A nanobody against a Haladaptatus ketosteroid isomerase

Our starting design was a nanobody that sat with its CDR3 across a mixed polar and hydrophobic surface of ketosteroid isomerase from an unclassified Haladaptatus. Every structure and binding outcome here was predicted by computation, and none was measured.

The target sequence: MDSEVVVRAYYDAIDAHDYETFAGLFAPDVVHYRPDRTIEGRDTLVSFMRDDRPNKETSHELSRIAENGGTTVAEGRLLDADGDVLFAFEDDFSLTDGQITEIRTRTR

The starting nanobody, numbered sequentially rather than by an antibody scheme: EVQLVESGGGLVQTGDSLRLSCAASGSTSNIYEMAWFRQAPGKQRELVARVKRSGNIKYADFAKVRFTISRDTAKQTVYLQMSSLRPEDTAVYYCAVLRFDVWYWGQGTQVTVSS

Predicted starting complex, target first:
């Protein structure tokens, strides 16, 4: 419900390049754990997604969203502009008061 | 962590050919794309050519005719065959791989083309 709405908004905002909406989803001290790096802070995460991605014409193809206790898990595939799979992912989201406080990304 | 080692650069004359090689080692899973970029002194780094895991290739306009990119999946290696080299091709050439939608860079190899 609320967590699933926020999680879907996360992917939709990235794909729409709506970084103002995107920024509003996070607590200021959000942490994003990626397989390759850890991104600390809302401003840094927004800057990474806005400026540092080599492929910005992407879409997230979600296969599953499920809630498990205080964590919401989203599974899917990131597609490039040609529809080719960049990678498959599993994202674990932690929320407090409707804001994302932690994202943990694994590849499958 | 992925590590990239470029080789094959050097000093050559106008009209010569060079073949650059780049081997990826370490964390090489999920390499979606391999590419060559170059950077001349005082200029921005620019794409030369890139090849997807699927085999699809894209070249910068200046590279279409004279350069050929290829990928050896078994060796996790990408090559750049450069022909008919010109002084304006003088640059540091960087190998790059795309993992998790982020570029990872090698140290670069200098190519210098004299007249």
């Amino acid at each position: 419900m609320d967590s699933e709405v926020v999680v879907r908004a996360y992917y939709d905002a990235i794909d729409a390049h709506d970084y103002e909406t995107f920024a509003g989803l996070f607590a200021p001290d959000v942490v994003h754990y990626r397989p390759d790096r850890t991104i600390e802070g809302r401003d840094t995460l927004v800057s990474f997604m806005r400026d540092d991605r080599p492929n910005k014409e992407t879409s997230h193809e979600l296969s599953r969203i499920a809630e498990n206790g205080g964590t919401t898990v989203a599974e899917g595939r990131l597609l490039d502009a040609d529809g080719d799979v960049l990678f498959a992912f599993e994202d674990d989201f932690s929320l407090t008061d409707g804001q994302i406080t932690e994202i943990r990304t694994r590849t499958r | 962590e992925v590590q990239l080692v470029e080789s094959g650069g050097g000093l050559v004359q106008t009209g010569d050919s060079l073949r650059l090689s780049c081997a990826a080692s370490g964390s090489t899973s999920n390499i979606y794309e391999m590419a060559w970029f170059r950077q001349a002194p005082g200029k921005q780094r620019e794409l030369v050519a890139r090849v997807k895991r699927s085999g699809n290739i894209k070249y910068a306009d200046f590279a279409k005719v004279r350069f050929t990119i290829s990928r050896d999946t078994a060796k996790q290696t990408v090559y750049l065959q450069m022909s008919s080299l010109r002084p304006e091709d003088t640059a540091v050439y960087y190998c790059a791989v795309l993992r998790f939608d982020v570029w990872y860079w090698g140290q670069g190899t200098q190519v210098t083309v004299s007249s």

In CDR3, F100 lay against target P35, D36, F87 and T107, while L98 and W103 rested on target P54. From CDR1, Y32 hydrogen-bonded to target D80, and from CDR2, K52 formed salt bridges with target D80, D82 and D84. Each mutant was built on the best design so far, the incumbent, and compared with it. Mutations always refer to the binder.

Mutant 1. We begin with R53T/V102G. Binder R53 had hydrogen-bonded to the backbone of target V85, and V102 had leaned on target F48, in a helix. Carrying this pair, the binder was predicted to attach far less firmly. No reliable pose emerged. Glycine removes a hydrophobic side chain and loosens a loop, which may have mattered, but the two mutations were not separated.

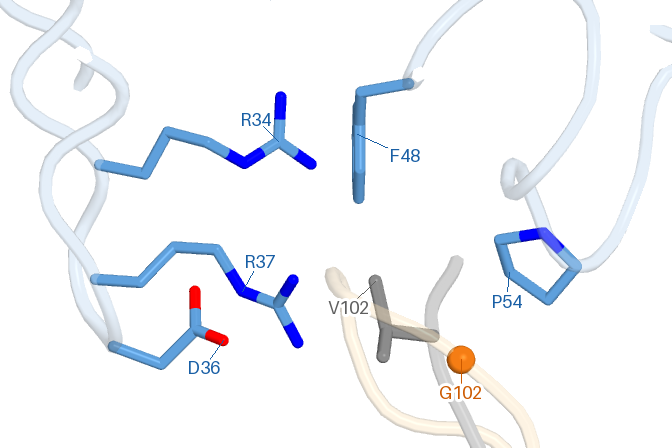
V102G beside target R34, D36, R37, F48 and P54, with the old side chain gray, the new one orange and target residues blue. In every panel, a dashed line is a polar contact in that particular model; only those that persist from model to model count as bonds in the text.

Mutant 2. Next came N30G/V102L. N30, in CDR1, had only grazed target T107, and V102 had its contact with target F48. According to the structural model, the pair decreased binding. Again the binder found no convincing placement. Leucine kept position 102 hydrophobic, so either its shape fitted poorly or the glycine unsettled CDR1.

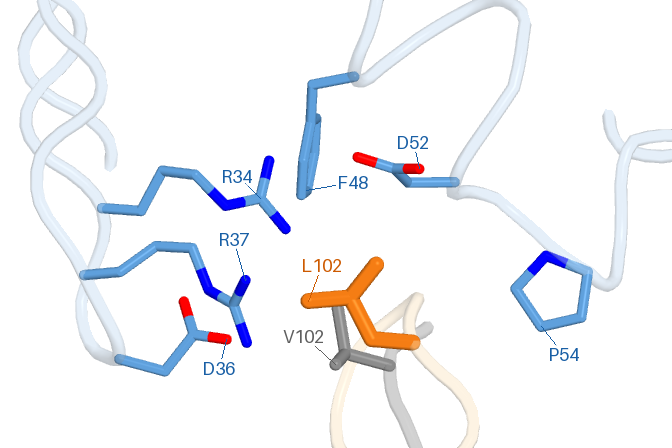
V102L with target R34, D36, R37, F48, D52 and P54.

Mutant 3. In N56A/D101G, the CDR2 asparagine had no steady partner, whereas D101 had hydrogen-bonded to both the side chain and the backbone of target N55. Predicted affinity following these mutations turned out lower. The pose was uncertain, but I would suspect D101G, which traded a contacting side chain for flexibility in the middle of CDR3.

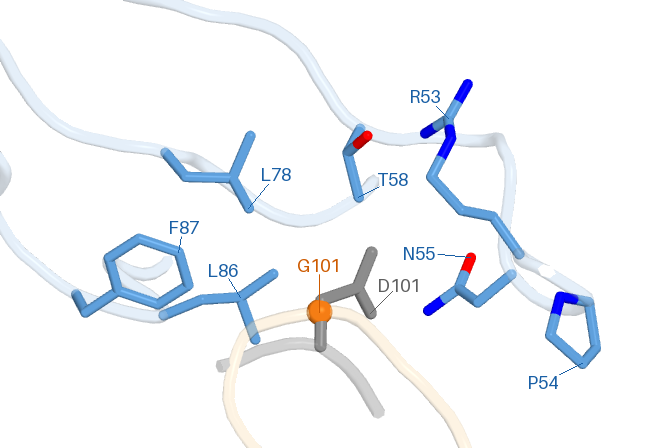
D101G with target R53, P54, N55, L78, L86 and F87.

Mutant 4. Y32H/V102P changed the tyrosine that bonded to target D80 and lay along D84, V85 and L86, together with the valine on target F48. With both, the binder was expected to hold much less firmly. There was no dependable pose to inspect. Histidine has less reach than tyrosine and proline restricts the backbone, so either could have been responsible.

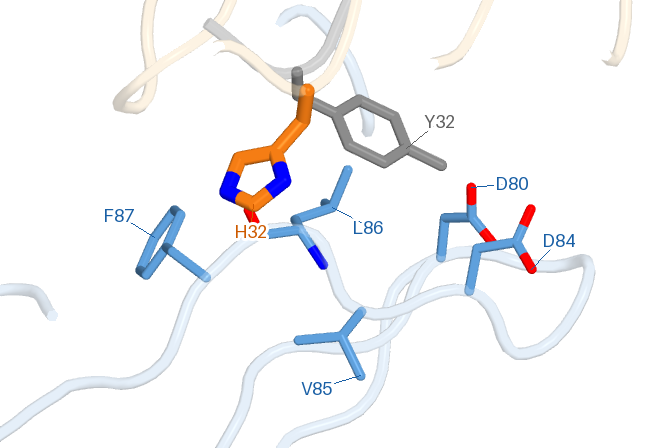
Y32H with target D80, D84, V85, L86 and F87.

Mutant 5. L98V/V102R altered two CDR3 residues, the leucine on target P54 and the valine on target F48. In the model, this increased binding, and the mutant became the incumbent. V98 still touched P54. R102 formed a salt bridge with target D36 and lay against target R37, despite their shared charge. Binder D101 gave up its hydrogen bonds to target N55 and settled against target R53 and L78, while binder R53 added a bond to the backbone of target L86. The new charge pair may have helped, but so might the smaller valine or the rearranged contacts.

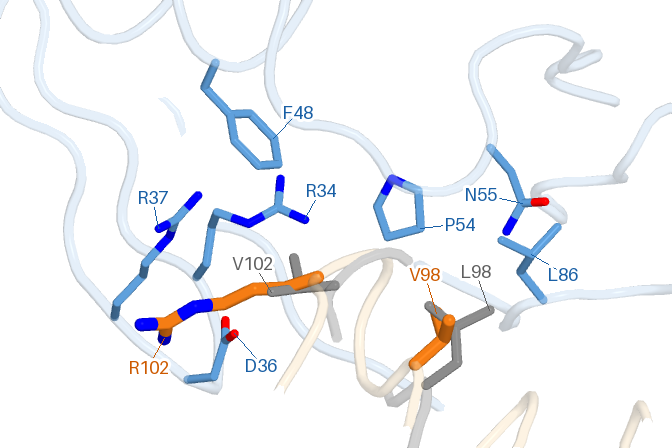
V102R and L98V with target R34, D36, R37, F48, P54, N55 and L86.

Mutant 6. R53K replaced the binder arginine that now hydrogen-bonded to the backbone of target V85 and L86. Computed affinity turned out about the same, and the incumbent stayed. The lysine made no lasting contact, which suggests that those bonds contributed little, at least while the positive charge was kept.

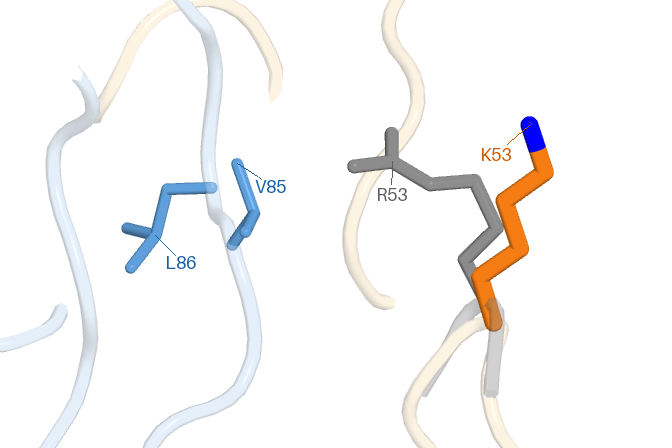
R53K with target V85 and L86.

Mutant 7. V98S/D101Y replaced the valine on target P54 and the aspartate against target R53 and L78. Carrying these, the binder was predicted to attach far less firmly. It had no trustworthy pose. Serine offers a proline ring little hydrophobic surface, and tyrosine put a bulky, neutral group where an acid had sat beside an arginine. Both were plausible costs.

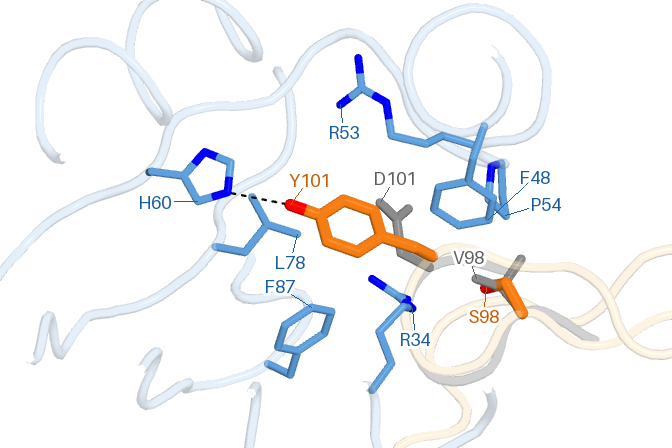
D101Y and V98S with target R34, F48, R53, P54, L78 and F87.

Mutant 8. F100S changed a residue whose ring lay on target P35, D36 and T107 and whose backbone bonded to target R34. According to the structural model, it sharply decreased binding. Serine merely brushed those residues, and binder Y32, R53 and D101 each lost a contact. D101 gained a salt bridge with target R34, but that apparently could not make up for the missing nonpolar bulk.

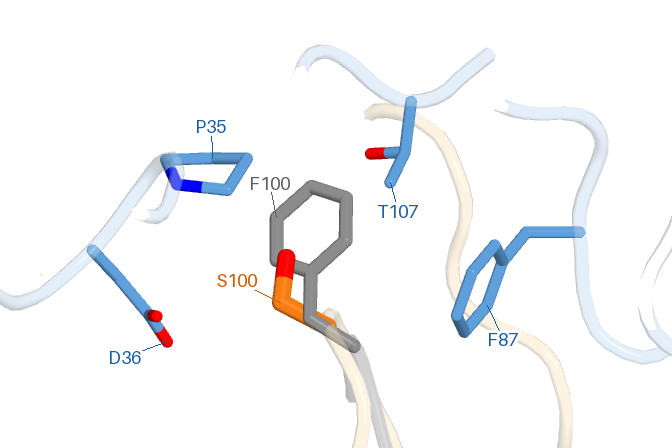
F100S with target P35, D36, F87 and T107.

Mutant 9. Y32Q/F100V changed that same phenylalanine, along with the tyrosine on target D80 and D84 through L86. Predicted affinity turned out essentially unchanged, so neither mutation was kept. V100 packed against target P35, F87 and T107, and Q32 against target L86 and F87. Binder D101 exchanged its packing contacts for a salt bridge with target R34. Valine seemed to supply the hydrophobic surface that serine lacked, and in this combination the bond to D80 was dispensable.

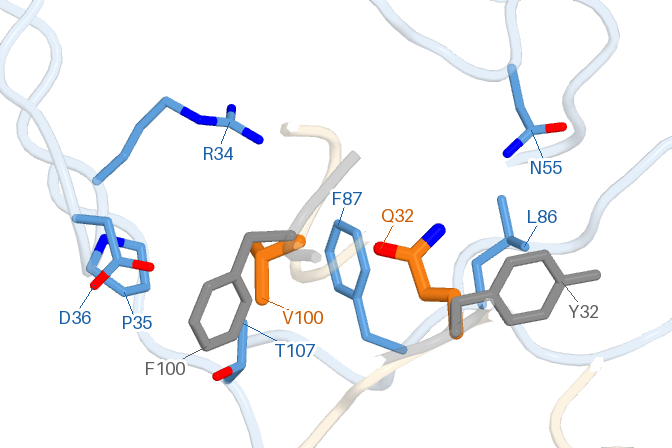
F100V and Y32Q with target R34, P35, D36, N55, L86, F87 and T107.

Mutant 10. D101E added one methylene to the acid resting against target R53 and L78. With it, the binder was predicted to attach far more firmly, giving us a new incumbent. E101 formed a salt bridge with target R34 while packing on target R53, L78 and F87. The backbone bond of F100 moved from target R34 to R37, Y32 left target D84, and R102 lost its bridge to target D36. Aspartate had reached R34 in mutants 8 and 9, but without its packing on R53 and L78. The longer glutamate could apparently do both jobs at once.

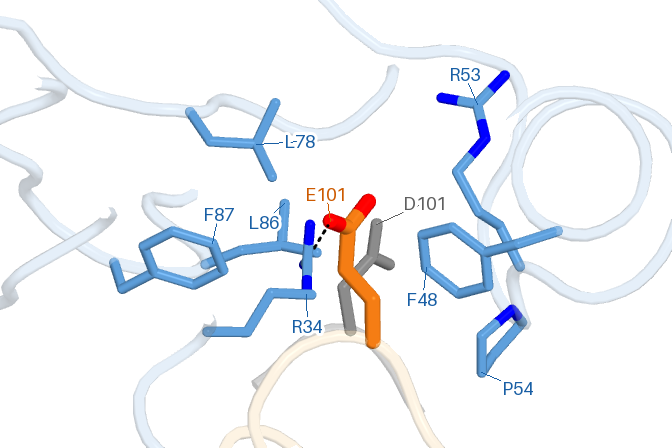
D101E with target R34, F48, R53, P54, L78, L86 and F87.

Mutant 11. N56L/R99N involved two peripheral residues, N56 just reaching target D82 and D84, and R99 just reaching target D36. In the model, the pair decreased binding. L56 grazed D82, and N99 had no stable contact. Binder F100 gained packing on target R34 but lost its bond to R37, and E101 and R102 each lost a contact. Removing a positive charge near one aspartate and placing a hydrophobic group near others may both have been unfavorable.

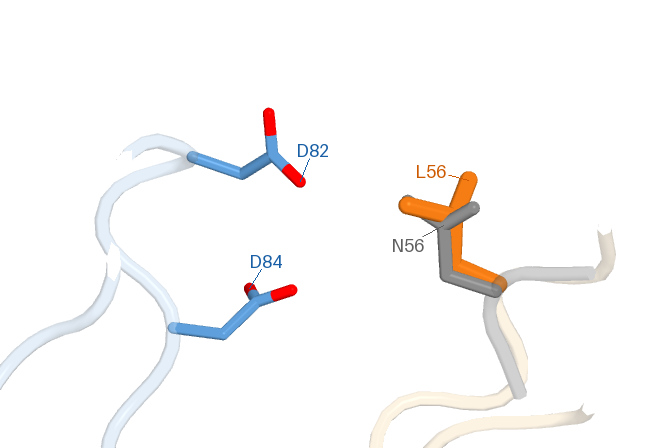
N56L with target D82 and D84.

Mutant 12. In N30S/F100P, the asparagine had lightly touched target F87 and T107. The phenylalanine had covered target P35, D36, F87 and T107 and made the backbone bond to R37. Computed affinity turned out much lower, with no reliable pose. Proline is nonpolar, but it lacks an amide hydrogen and constrains the loop, making it the likelier cause, although it was never tried alone.

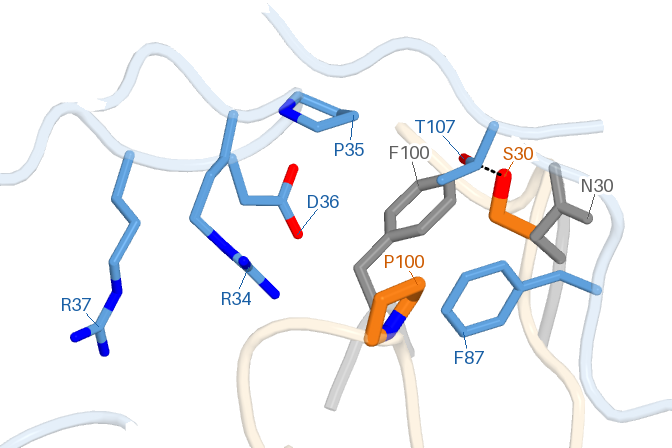
F100P and N30S with target R34, P35, D36, R37, F87 and T107.

Mutant 13. E33Y/W103Y replaced a CDR1 glutamate that skimmed target N55 and the CDR3 tryptophan on target P54. Carrying both, the binder was expected to attach more firmly, and this became the incumbent. Y103 kept a ring on P54, while Y33 had no steady partner. The neighboring Y32 gained a hydrogen bond to target N55 and lost contact with V85. The benefit may have been indirect, and we cannot assign it to either mutation.

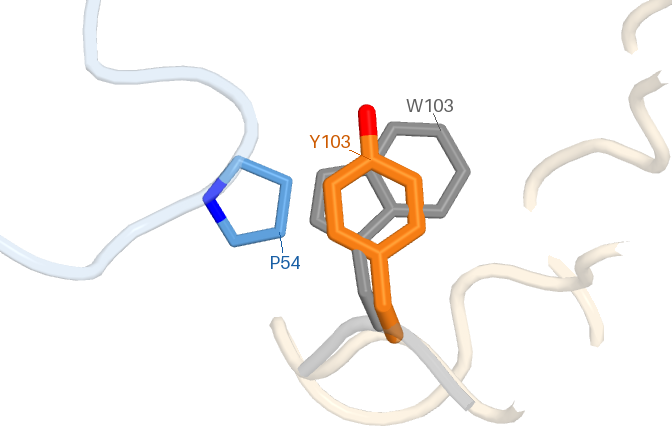
W103Y with target P54.

Mutant 14. E101Y replaced the glutamate that bridged to target R34 and packed on target R53, L78 and F87. According to the structural model, it greatly decreased binding. No convincing pose remained. This time the tyrosine was tested alone, and the result suggests that a large neutral ring cannot stand in for a slender acid beside two target arginines.

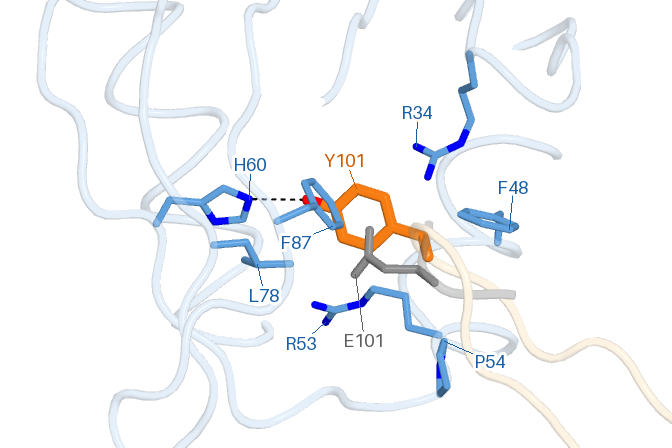
E101Y with target R34, F48, R53, P54, L78 and F87.

Mutant 15. Y104M removed the hydroxyl that hydrogen-bonded to target D36 at the end of CDR3. Predicted affinity turned out much the same, and we kept the tyrosine. Methionine made no steady contact, so that bond was probably worth little, perhaps because water could replace it.

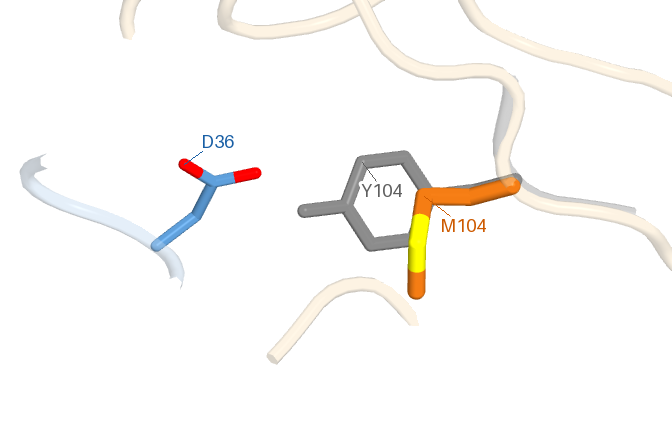
Y104M with target D36.

Mutant 16. Y32L changed the tyrosine that now hydrogen-bonded to target N55 and D80 and packed against D80 and L86. With leucine, the binder was predicted to attach far less firmly. L32 retained only L86. Binder Y33 picked up a bond to N55, but F100 lost target R37 and F87, and E101 lost target R53. Position 32 may therefore also help to seat CDR3.

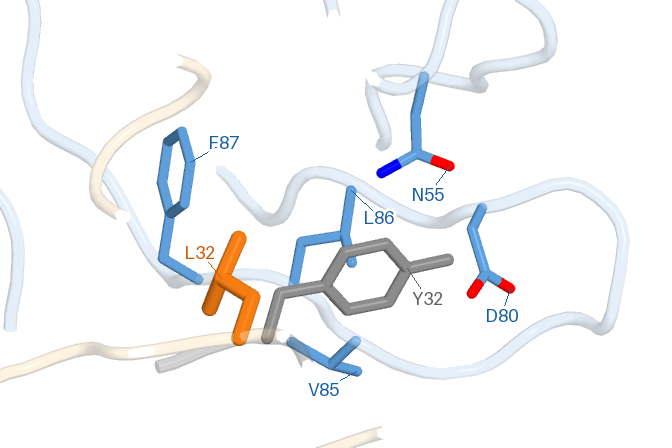
Y32L with target N55, D80, V85, L86 and F87.

Mutant 17. Y32W put a larger ring in place of the same tyrosine, between target N55, D80 and L86. In the model, this strongly decreased binding. W32 packed on target L78, L86 and F87 and bonded to the L86 backbone, while binder E101 shifted from target F87 to F48. Tryptophan missed both of tyrosine's polar partners and may have crowded the glutamate. Since glutamine was tolerated in mutant 9, the lost bonds alone are probably not the whole explanation.

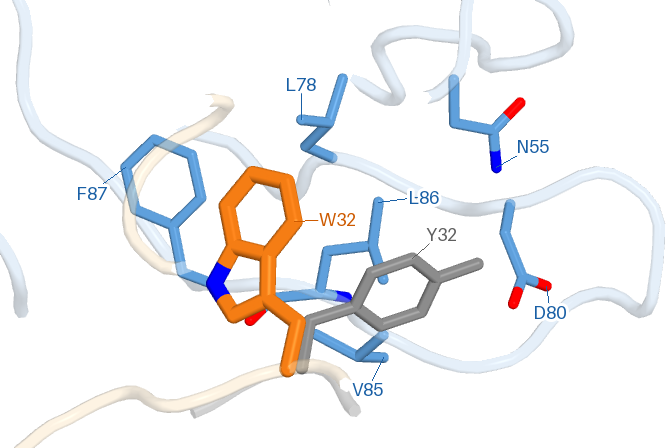
Y32W with target N55, L78, D80, V85, L86 and F87.

Mutant 18. Y32R/R102T replaced the tyrosine bonded to target N55 and D80 and the arginine lying against target R37. Computed affinity turned out far lower, and no dependable pose was found. Any relief of repulsion at R37, or attraction to D80, was evidently not enough, though we cannot divide the loss between the two mutations.

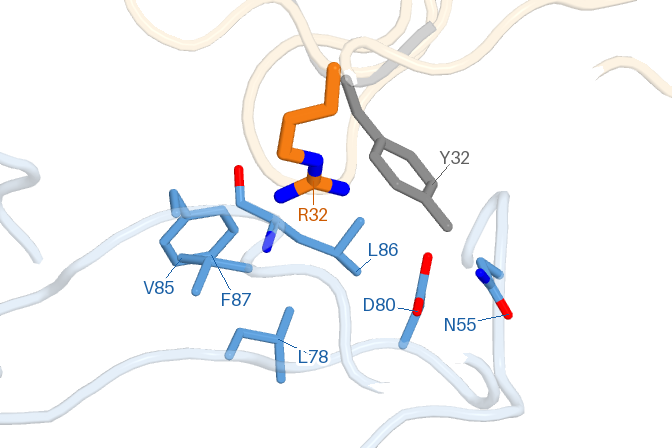
Y32R with target N55, L78, D80, V85, L86 and F87.

The best design overall was mutant 13, which carried E33Y/L98V/D101E/V102R/W103Y. It had a confidently modelled interface and was predicted to bind far better than the start.

Its sequence: EVQLVESGGGLVQTGDSLRLSCAASGSTSNIYYMAWFRQAPGKQRELVARVKRSGNIKYADFAKVRFTISRDTAKQTVYLQMSSLRPEDTAVYYCAVVRFERYYWGQGTQVTVSS

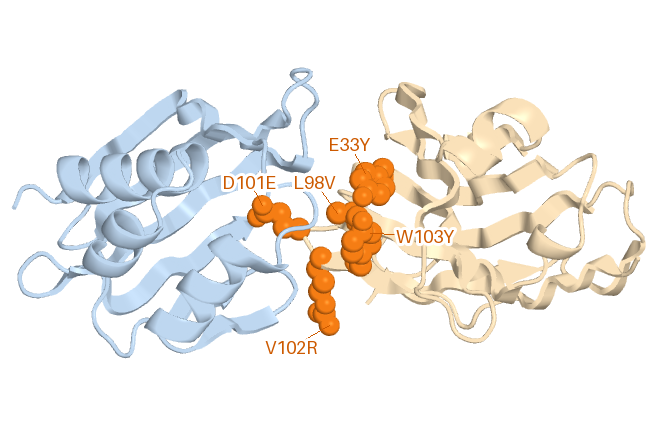
The final complex, with the target pale blue, the binder pale orange and the side chains that differ from the start as orange spheres.

So what did this target want from a binder? Most clearly, the predictions favored glutamate at binder position 101, long enough to pair with target R34 while packing on target R53, L78 and F87. At 100, they favored a hydrophobic side chain over target P35, F87 and T107, with phenylalanine retained and valine tolerated alongside Y32Q. At 32, they favored tyrosine, spanning target N55, D80 and L86.

Around that core, the favored design placed valine at 98 and tyrosine at 103 on target P54, with arginine at 102 and tyrosine at 33, although these all arrived in pairs. Binder K52 kept its salt bridges to target D80, D82 and D84, but was never varied. The hydrogen bonds from binder R53 and Y104 appeared expendable.

The predictions argued against serine at 100, tyrosine at 101, and leucine or tryptophan at 32. Every mutant with a new glycine or proline in CDR3 was also predicted to bind worse, though each carried a second mutation.